The binder covers a target surface made mostly of loops, where methionine, valine, proline and aromatic side chains form a largely nonpolar patch beside the ends of two helices. This surface belongs to an HNH endonuclease signature motif containing protein from Romboutsia.

Target sequence: MIIISLVSCNYCGKLHKRGTKCNSKPKVKRNKDYDKIYNSYRWQQLRDSVKKESMYFCQVCCRLEGIVVPNYSDEVHHVVPITEDISRAYDRDNLLPLCTMHHDEIHLNKLNSIKKIEEHFKINFKEENRFLK

The starting design is a 69-residue minibinder: NIFDELDGVTARVISKDKDRIRIEFKHGGKTYEVEAPKSLLPKLKKEMSPDEALKVIALVYILKLRKLQ

Co-folded model of the target and the binder:
Amino acid sequence: MIIISLVSCNYCGKLHKRGTKCNSKPKVKRNKDYDKIYNSYRWQQLRDSVKKESMYFCQVCCRLEGIVVPNYSDEVHHVVPITEDISRAYDRDNLLPLCTMHHDEIHLNKLNSIKKIEEHFKINFKEENRFLK
Amino acid sequence: NIFDELDGVTARVISKDKDRIRIEFKHGGKTYEVEAPKSLLPKLKKEMSPDEALKVIALVYILKLRKLQ
């Protein structure tokens, strides 16, 4: 006699064995290599350095004319995601300090290059808009 | 380097409400008032002293005003 525990799936509505993954589940693929990067001392030092260089402000907020006081840089975003190019994980030119709101908007719209971000927000990162220089 | 520009800035919180803080600061012989998100100051205080956090908000406000002109 075999007892099988079935649960209703939140993604497809069908019954699955408990603990199985649904093929209909939207997936952001994660693996041990990405966790190693984000947990590394090298990343933590780089992230802190990049945030400090920006005075801890969201770099999109800084360049939007309608925002007088920028938001805090909650995240340091990989412009080209590490899932697309892991070799750029520690590349400072691929790192952009962002508030949660702009970080989420960039993700939602799949803006995976500086040019796409600039076009979306109608801003220019090459313009010297850093508040200290 | 982020604090090289803060010399000569004095700043204080003058009021708070549910979502905003008002900061008075003085620079270059002028007095300014700015409203900022209430959450900004606690987040900056994780990275720097309370006095430095107020001055950083004041500095970014001055720089944004100069750019908008």

Its helix 2 lies against the target's Y56, F57 and Y72, while helix 3 runs across the target's M55, F57, V68, P70 and F131. Helix 1, strand 3 and a loop also contribute. Every structure here is computed, and every effect is a model's assessment of a predicted interface, not a measurement. Each mutant is made from, and compared with, the working design, meaning the best one so far. Residues belong to the binder unless assigned to the target.

K64→E gives a large predicted loss. From helix 3, the lysine hydrogen-bonds to the backbone of the target's C61, C62, L64 and I67 and rests against target V68. Backbone carbonyls at the end of a helix welcome a positively charged donor. Glutamate reverses the charge and cannot donate these bonds, which probably explains why the mutant cannot be placed reliably on the target.

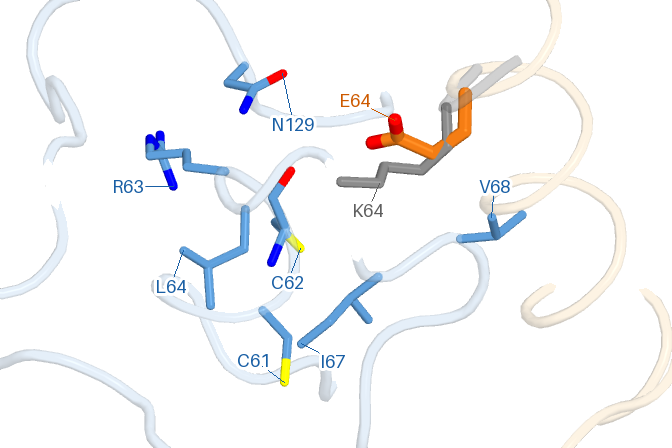
K64→E laid onto the earlier design's pose, with the old side chain gray, the new one orange, and target C61, C62, R63, L64, I67, V68 and N129 blue. Here and below, any dashes link polar atoms that lie close in one sampled model; the text goes by what most predictions agree on, which may be fewer bonds.

L44→W is strongly disfavored by the calculation. The leucine, on helix 2, fits against the rings of the target's F57 and Y72, whereas tryptophan yields no dependable binding geometry. Both side chains are hydrophobic, so excess bulk is the likely problem.

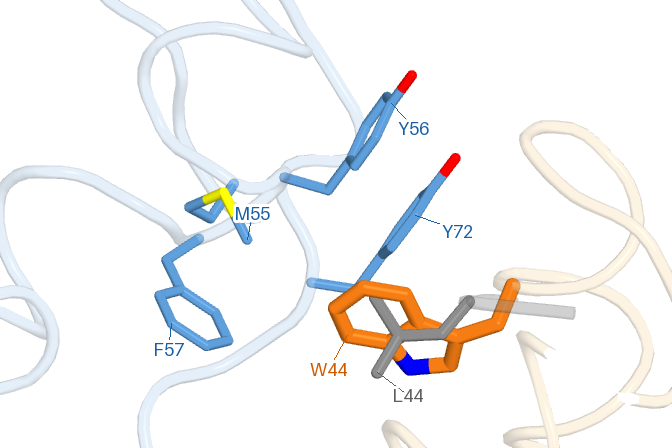
L44→W with target M55, Y56, F57 and Y72.

With A36→L, predicted affinity falls sharply. The alanine on strand 3 sits against target V69, yet the larger leucine only grazes it. New contacts elsewhere, F3 with target K52 and V60 with target M55, do not compensate. Perhaps leucine cannot fit the space a methyl group fills, and shifts the binder.

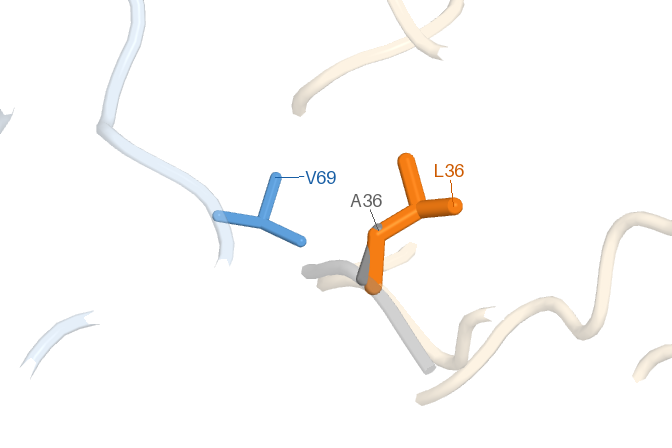
A36→L with target V69.

F3→W brings a predicted gain and becomes the working design. Phenylalanine at this helix 1 position has no lasting contact with the target. Tryptophan lies against the target's K52, M55 and Y56 and hydrogen-bonds to the backbone of that lysine, while E47 gains a salt bridge to target K51. The indole offers both a broader ring and an NH donor, which plausibly accounts for the improvement.

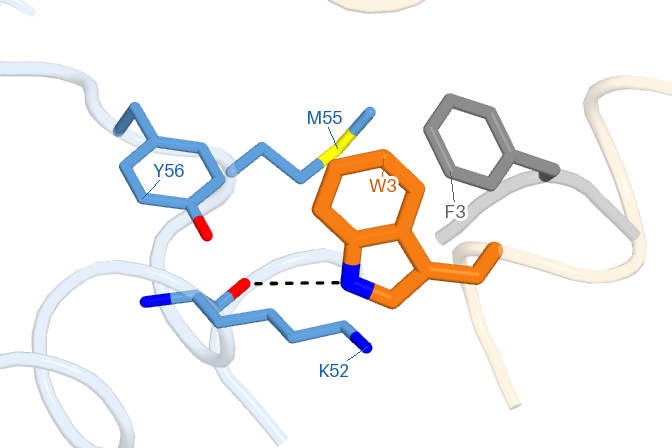
F3→W with target K52, M55 and Y56.

L59→V + V60→F leaves predicted affinity about the same and is not kept. On helix 3, position 59 gives up target M55 and only brushes target F131. F60 retains the valine's contacts with the target's F57, P70 and F131 and adds its C62 and V68. Elsewhere, I57 meets target V69 and K67 forms a salt bridge with target E127. Gains and losses may cancel, or each may matter little.

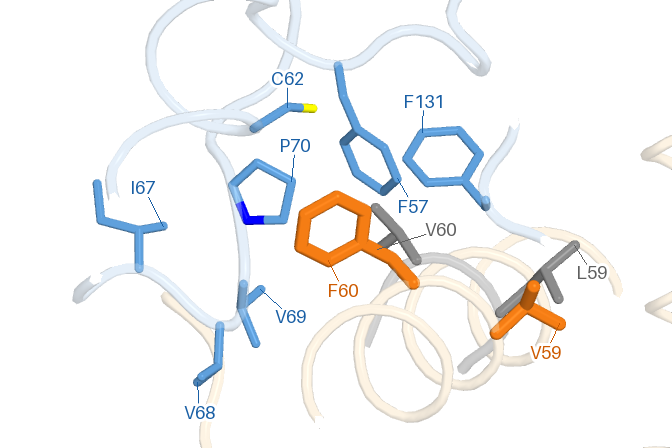
L59→V + V60→F with target F57, C62, I67, V68, V69, P70 and F131.

K46→R is neutral in the calculation, and the lysine stays. Neither side chain at this helix 2 position engages the target steadily, and the charge is conserved, so the interface presumably sees little difference.

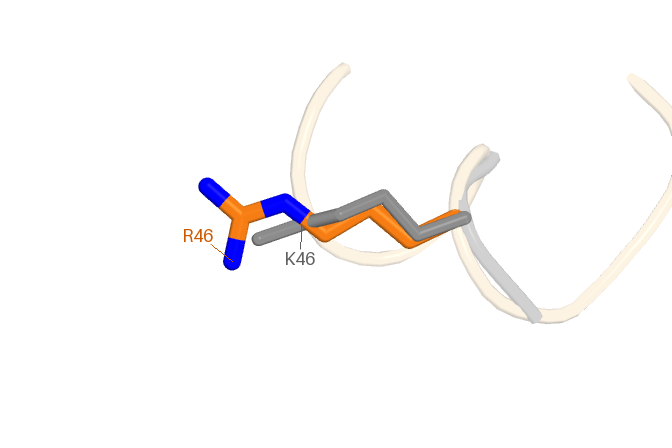
K46→R, with no target residue near enough to draw.

D4→E + V56→A is expected to enhance affinity, and both mutations join W3 in the working design. Position 4, on helix 1, has no persistent target contact before or after. On helix 3, valine touches the target's M55 and F57, while alanine keeps only the phenylalanine. L44 also loses target Y72, and E47 its salt bridge to target K51. These losses do not explain the gain. A smaller residue at 56 might let the helix settle better, but neither mutation can be credited alone.

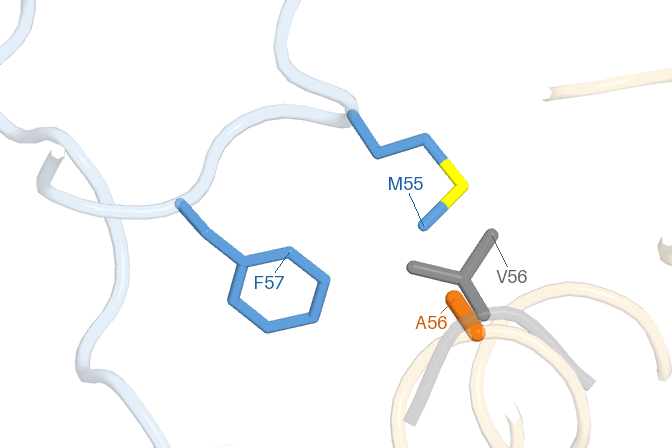
V56→A with target M55 and F57.

A56→S is expected to reduce affinity, so alanine remains. Both residues lie against target F57, and E47 even regains its salt bridge to target K51. The likely cost is polarity: a hydroxyl held against an aromatic ring may shed water without finding a good replacement partner.

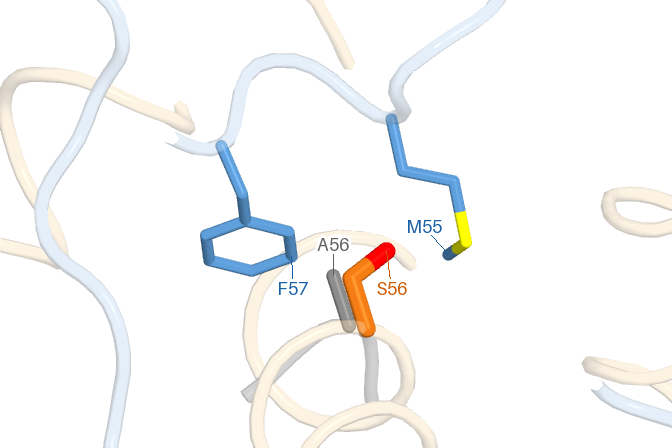
A56→S with target M55 and F57.

For V60→A + K67→A, predicted affinity holds steady, and the pair is set aside. A60 still reaches the target's F57, P70 and F131, and position 67, further along helix 3, only skims target R130 as either residue. K64 loses its contact with target P70. Position 60 appears able to do its job with a smaller nonpolar side chain.

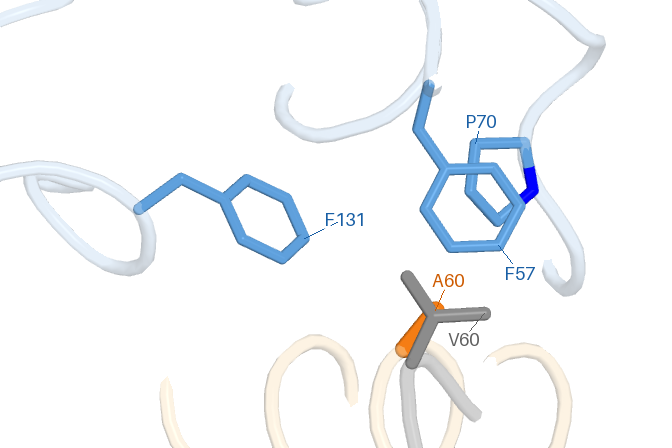
V60→A with target F57, P70 and F131.

E47→H produces no appreciable predicted change and is not adopted. Like the glutamate on helix 2, histidine rests against the target's Y56 and Y72 and hydrogen-bonds to the latter. This suggests that packing and hydrogen bonding matter more here than negative charge.

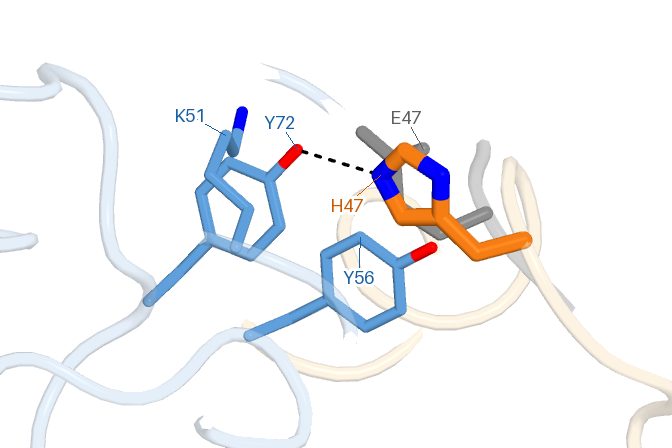
E47→H with target K51, Y56 and Y72.

L40→F causes a steep fall in predicted affinity. This helix 2 leucine nestles against the target's F57 and Y72, and with phenylalanine the model finds no convincing complex. An aromatic patch does not necessarily suit another aromatic: a rigid, flat ring probably cannot occupy the space that the branched leucine does.

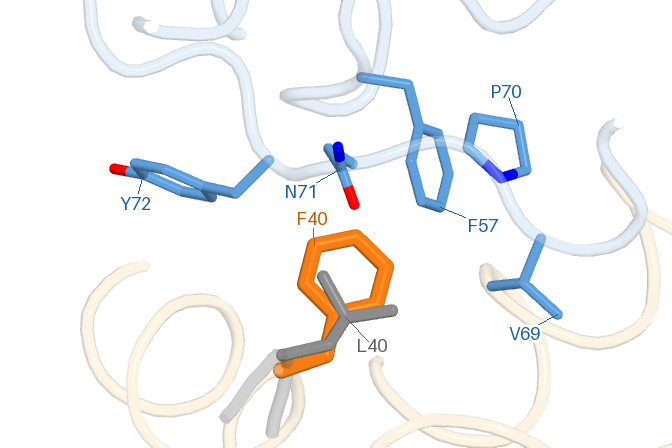
L40→F with target F57, V69, P70, N71 and Y72.

K67→A, now on its own, is neither favored nor disfavored, and the working design keeps lysine. A glancing contact with target R130 gives way to packing against target L132, while K64 loses its hydrogen bond to the backbone of target C62. Unlike its neighbor K64, this lysine seems dispensable.

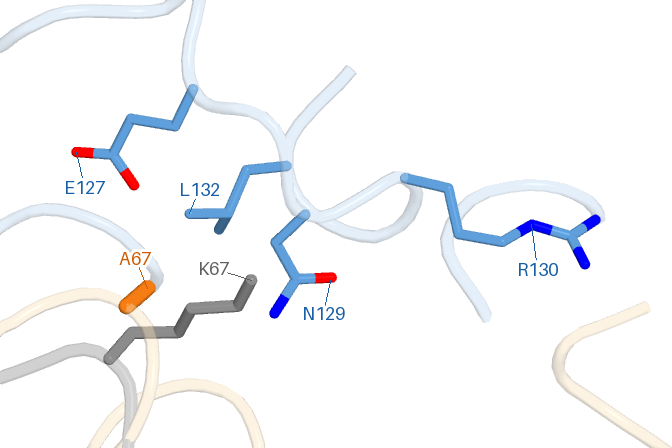
K67→A with target E127, N129, R130 and L132.

With L63→Q + K67→A, predicted affinity is essentially unchanged, and neither mutation is retained. Glutamine on helix 3 preserves the leucine's contact with target F131 and adds a hydrogen bond to the backbone of target L132. Position 67 goes from grazing target R130 to resting on target F131, and L59 loses target M55. A new hydrogen bond need not help, perhaps because it merely replaces one to water.

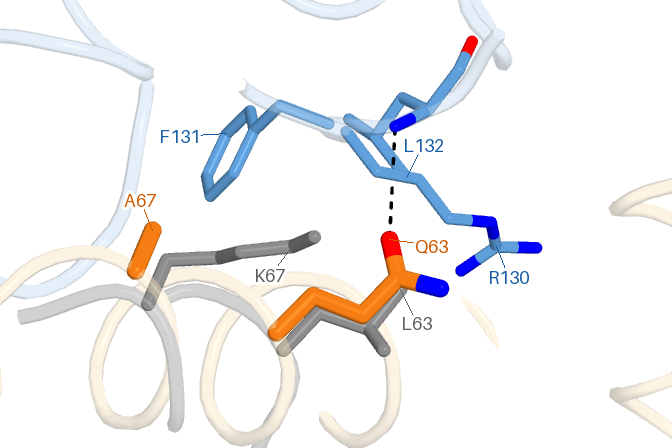
L63→Q + K67→A with target R130, F131 and L132.

Y61→Q is expected to reduce affinity greatly. The tyrosine on helix 3 leans on target V68, and with glutamine the binder's placement becomes uncertain. So modest a contact does not fully explain so large an effect. The ring may supply a nonpolar face that glutamine lacks, and may also support the binder's own fold.

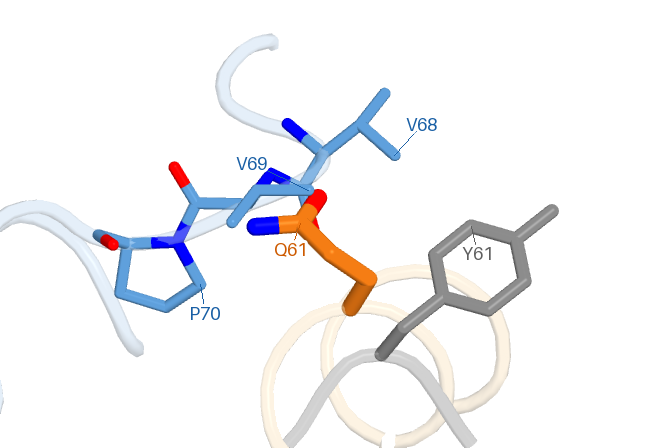
Y61→Q laid onto the earlier design's pose, with target V68, V69 and P70.

The calculation strongly disfavors A36→G + L44→I. In the working design A36 meets target V69 and L44 meets target F57, but the mutant has no trustworthy pose from which to read contacts. Glycine removes the methyl group and can loosen a strand, while isoleucine moves the branch point next to the helix backbone. Either or both could be responsible.

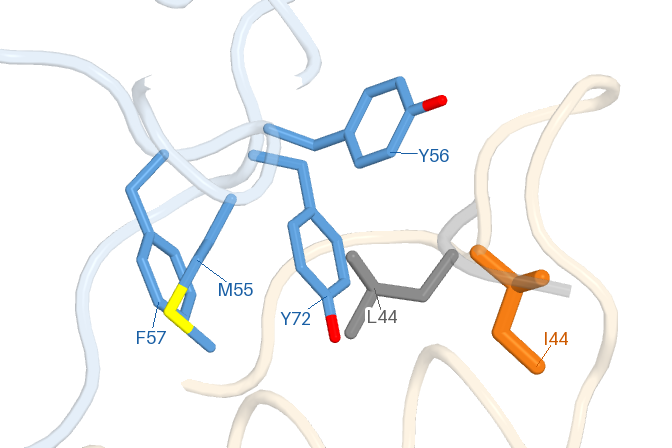
L44→I with target M55, Y56, F57 and Y72.

N1→D makes no real difference to predicted affinity and is not carried forward. Neither residue at the binder's N terminus holds a stable contact with the target, so the added charge apparently finds no partner there.

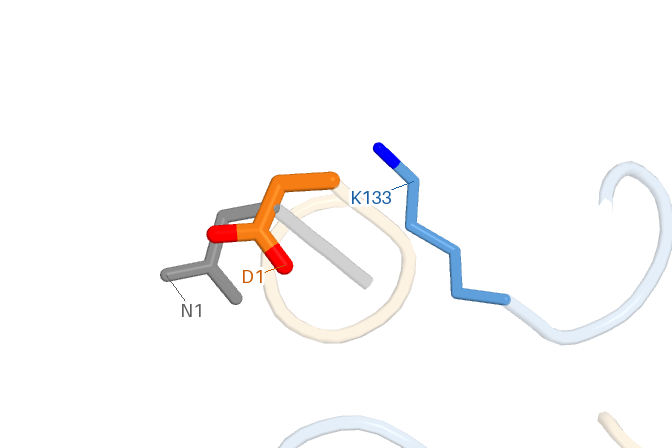
N1→D with target K133.

Predicted affinity stays level with L59→I, and leucine is retained. The leucine lies against target M55, which isoleucine scarcely reaches. Together with the earlier mutant carrying valine here, this suggests that the contact contributes little.

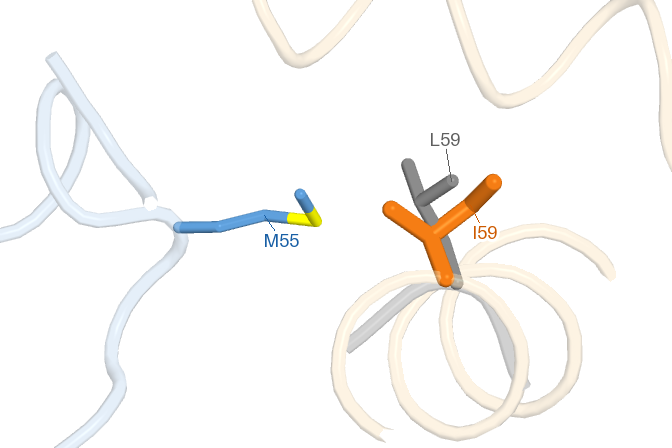
L59→I with target M55.

M48→D + L68→I leads to a large predicted loss. M48, in the loop after helix 2, covers target Y56, and L68 on helix 3 touches target E65. The mutant cannot be docked with any certainty. Putting a short, charged aspartate against an aromatic ring is the more obvious chemical suspect, but its effect cannot be separated from that of the isoleucine.

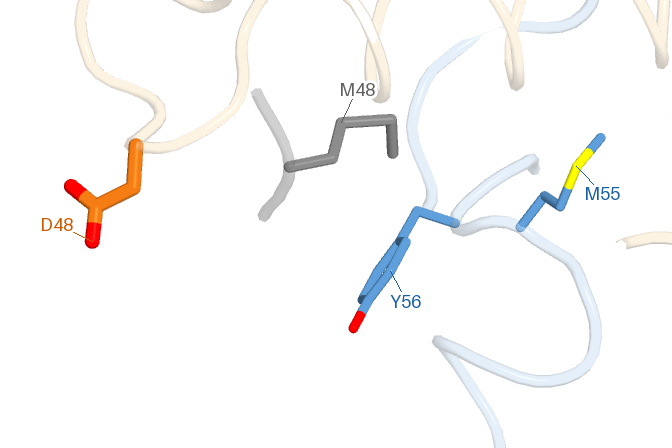
M48→D laid onto the earlier design's pose, with target M55 and Y56.

A56→I + V60→F lowers predicted affinity sharply. I56 adds target M55 to the alanine's contact with target F57, while F60 gains the target's C62 and V68 but loses its F131. Elsewhere, L44 meets target Y72, I57 meets target V69, and E47 pairs with target K51. However, W3 and K64 lose their hydrogen bonds to the backbone of target K52 and C61 respectively, and L59 leaves target M55. Since F60 is tolerated alongside V56 and V59, the isoleucine or the combined bulk may be wedging the binder away from its anchors.

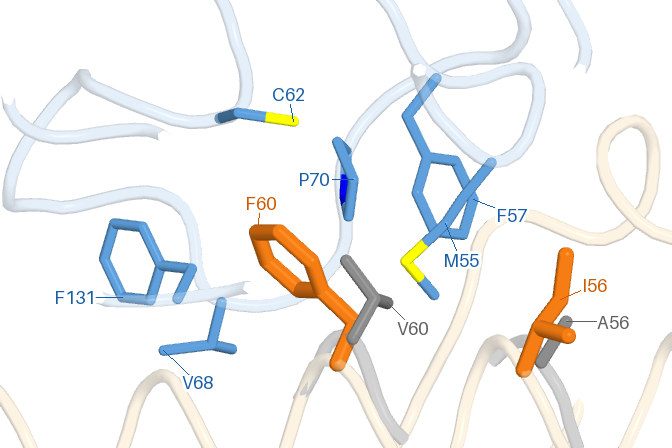
A56→I + V60→F with target M55, F57, C62, V68, P70 and F131.

The best design overall carries F3→W + D4→E + V56→A. It shows a large predicted gain over the start, and its interface is modelled with confidence.

Final sequence: NIWEELDGVTARVISKDKDRIRIEFKHGGKTYEVEAPKSLLPKLKKEMSPDEALKAIALVYILKLRKLQ

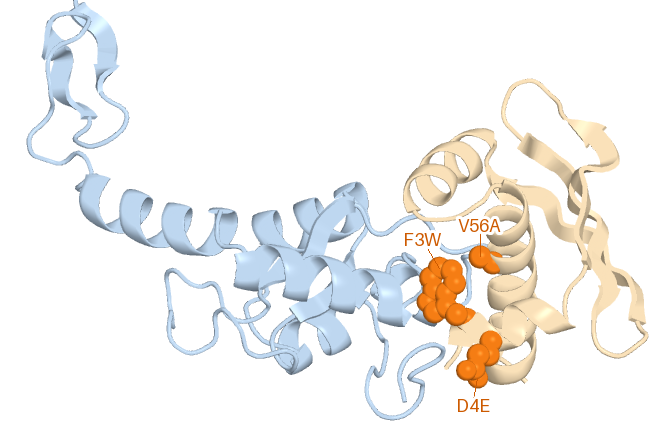
The whole final complex, with the target pale blue, the binder pale orange, and the side chains that differ from the start as orange spheres.

Against this target, the predictions favor a closely fitted nonpolar center held between two anchors to the target's backbone. One anchor is tryptophan at 3, which hydrogen-bonds to target K52 and covers target M55 and Y56. The other is lysine at 64, a positive donor for the target's C61, C62, L64 and I67. Between them, the calculation prefers leucines at 40 and 44 and a small nonpolar residue at 56 around target F57, alanine at 36 against target V69, and tyrosine at 61 against target V68. Methionine at 48 is probably worth keeping, though the evidence comes from a double mutant.

Positions 1, 46, 47, 59, 63 and 67 accept the substitutions tried without predicted benefit, and position 60 accepts smaller or larger nonpolar residues in some combinations. The predictions argue against a negative charge at 64, extra bulk at 36, 40 or 44, enlarging 56 and 60 together, and polar replacements such as serine at 56 or glutamine at 61. At the center of this interface, they favor a good fit over additional contacts.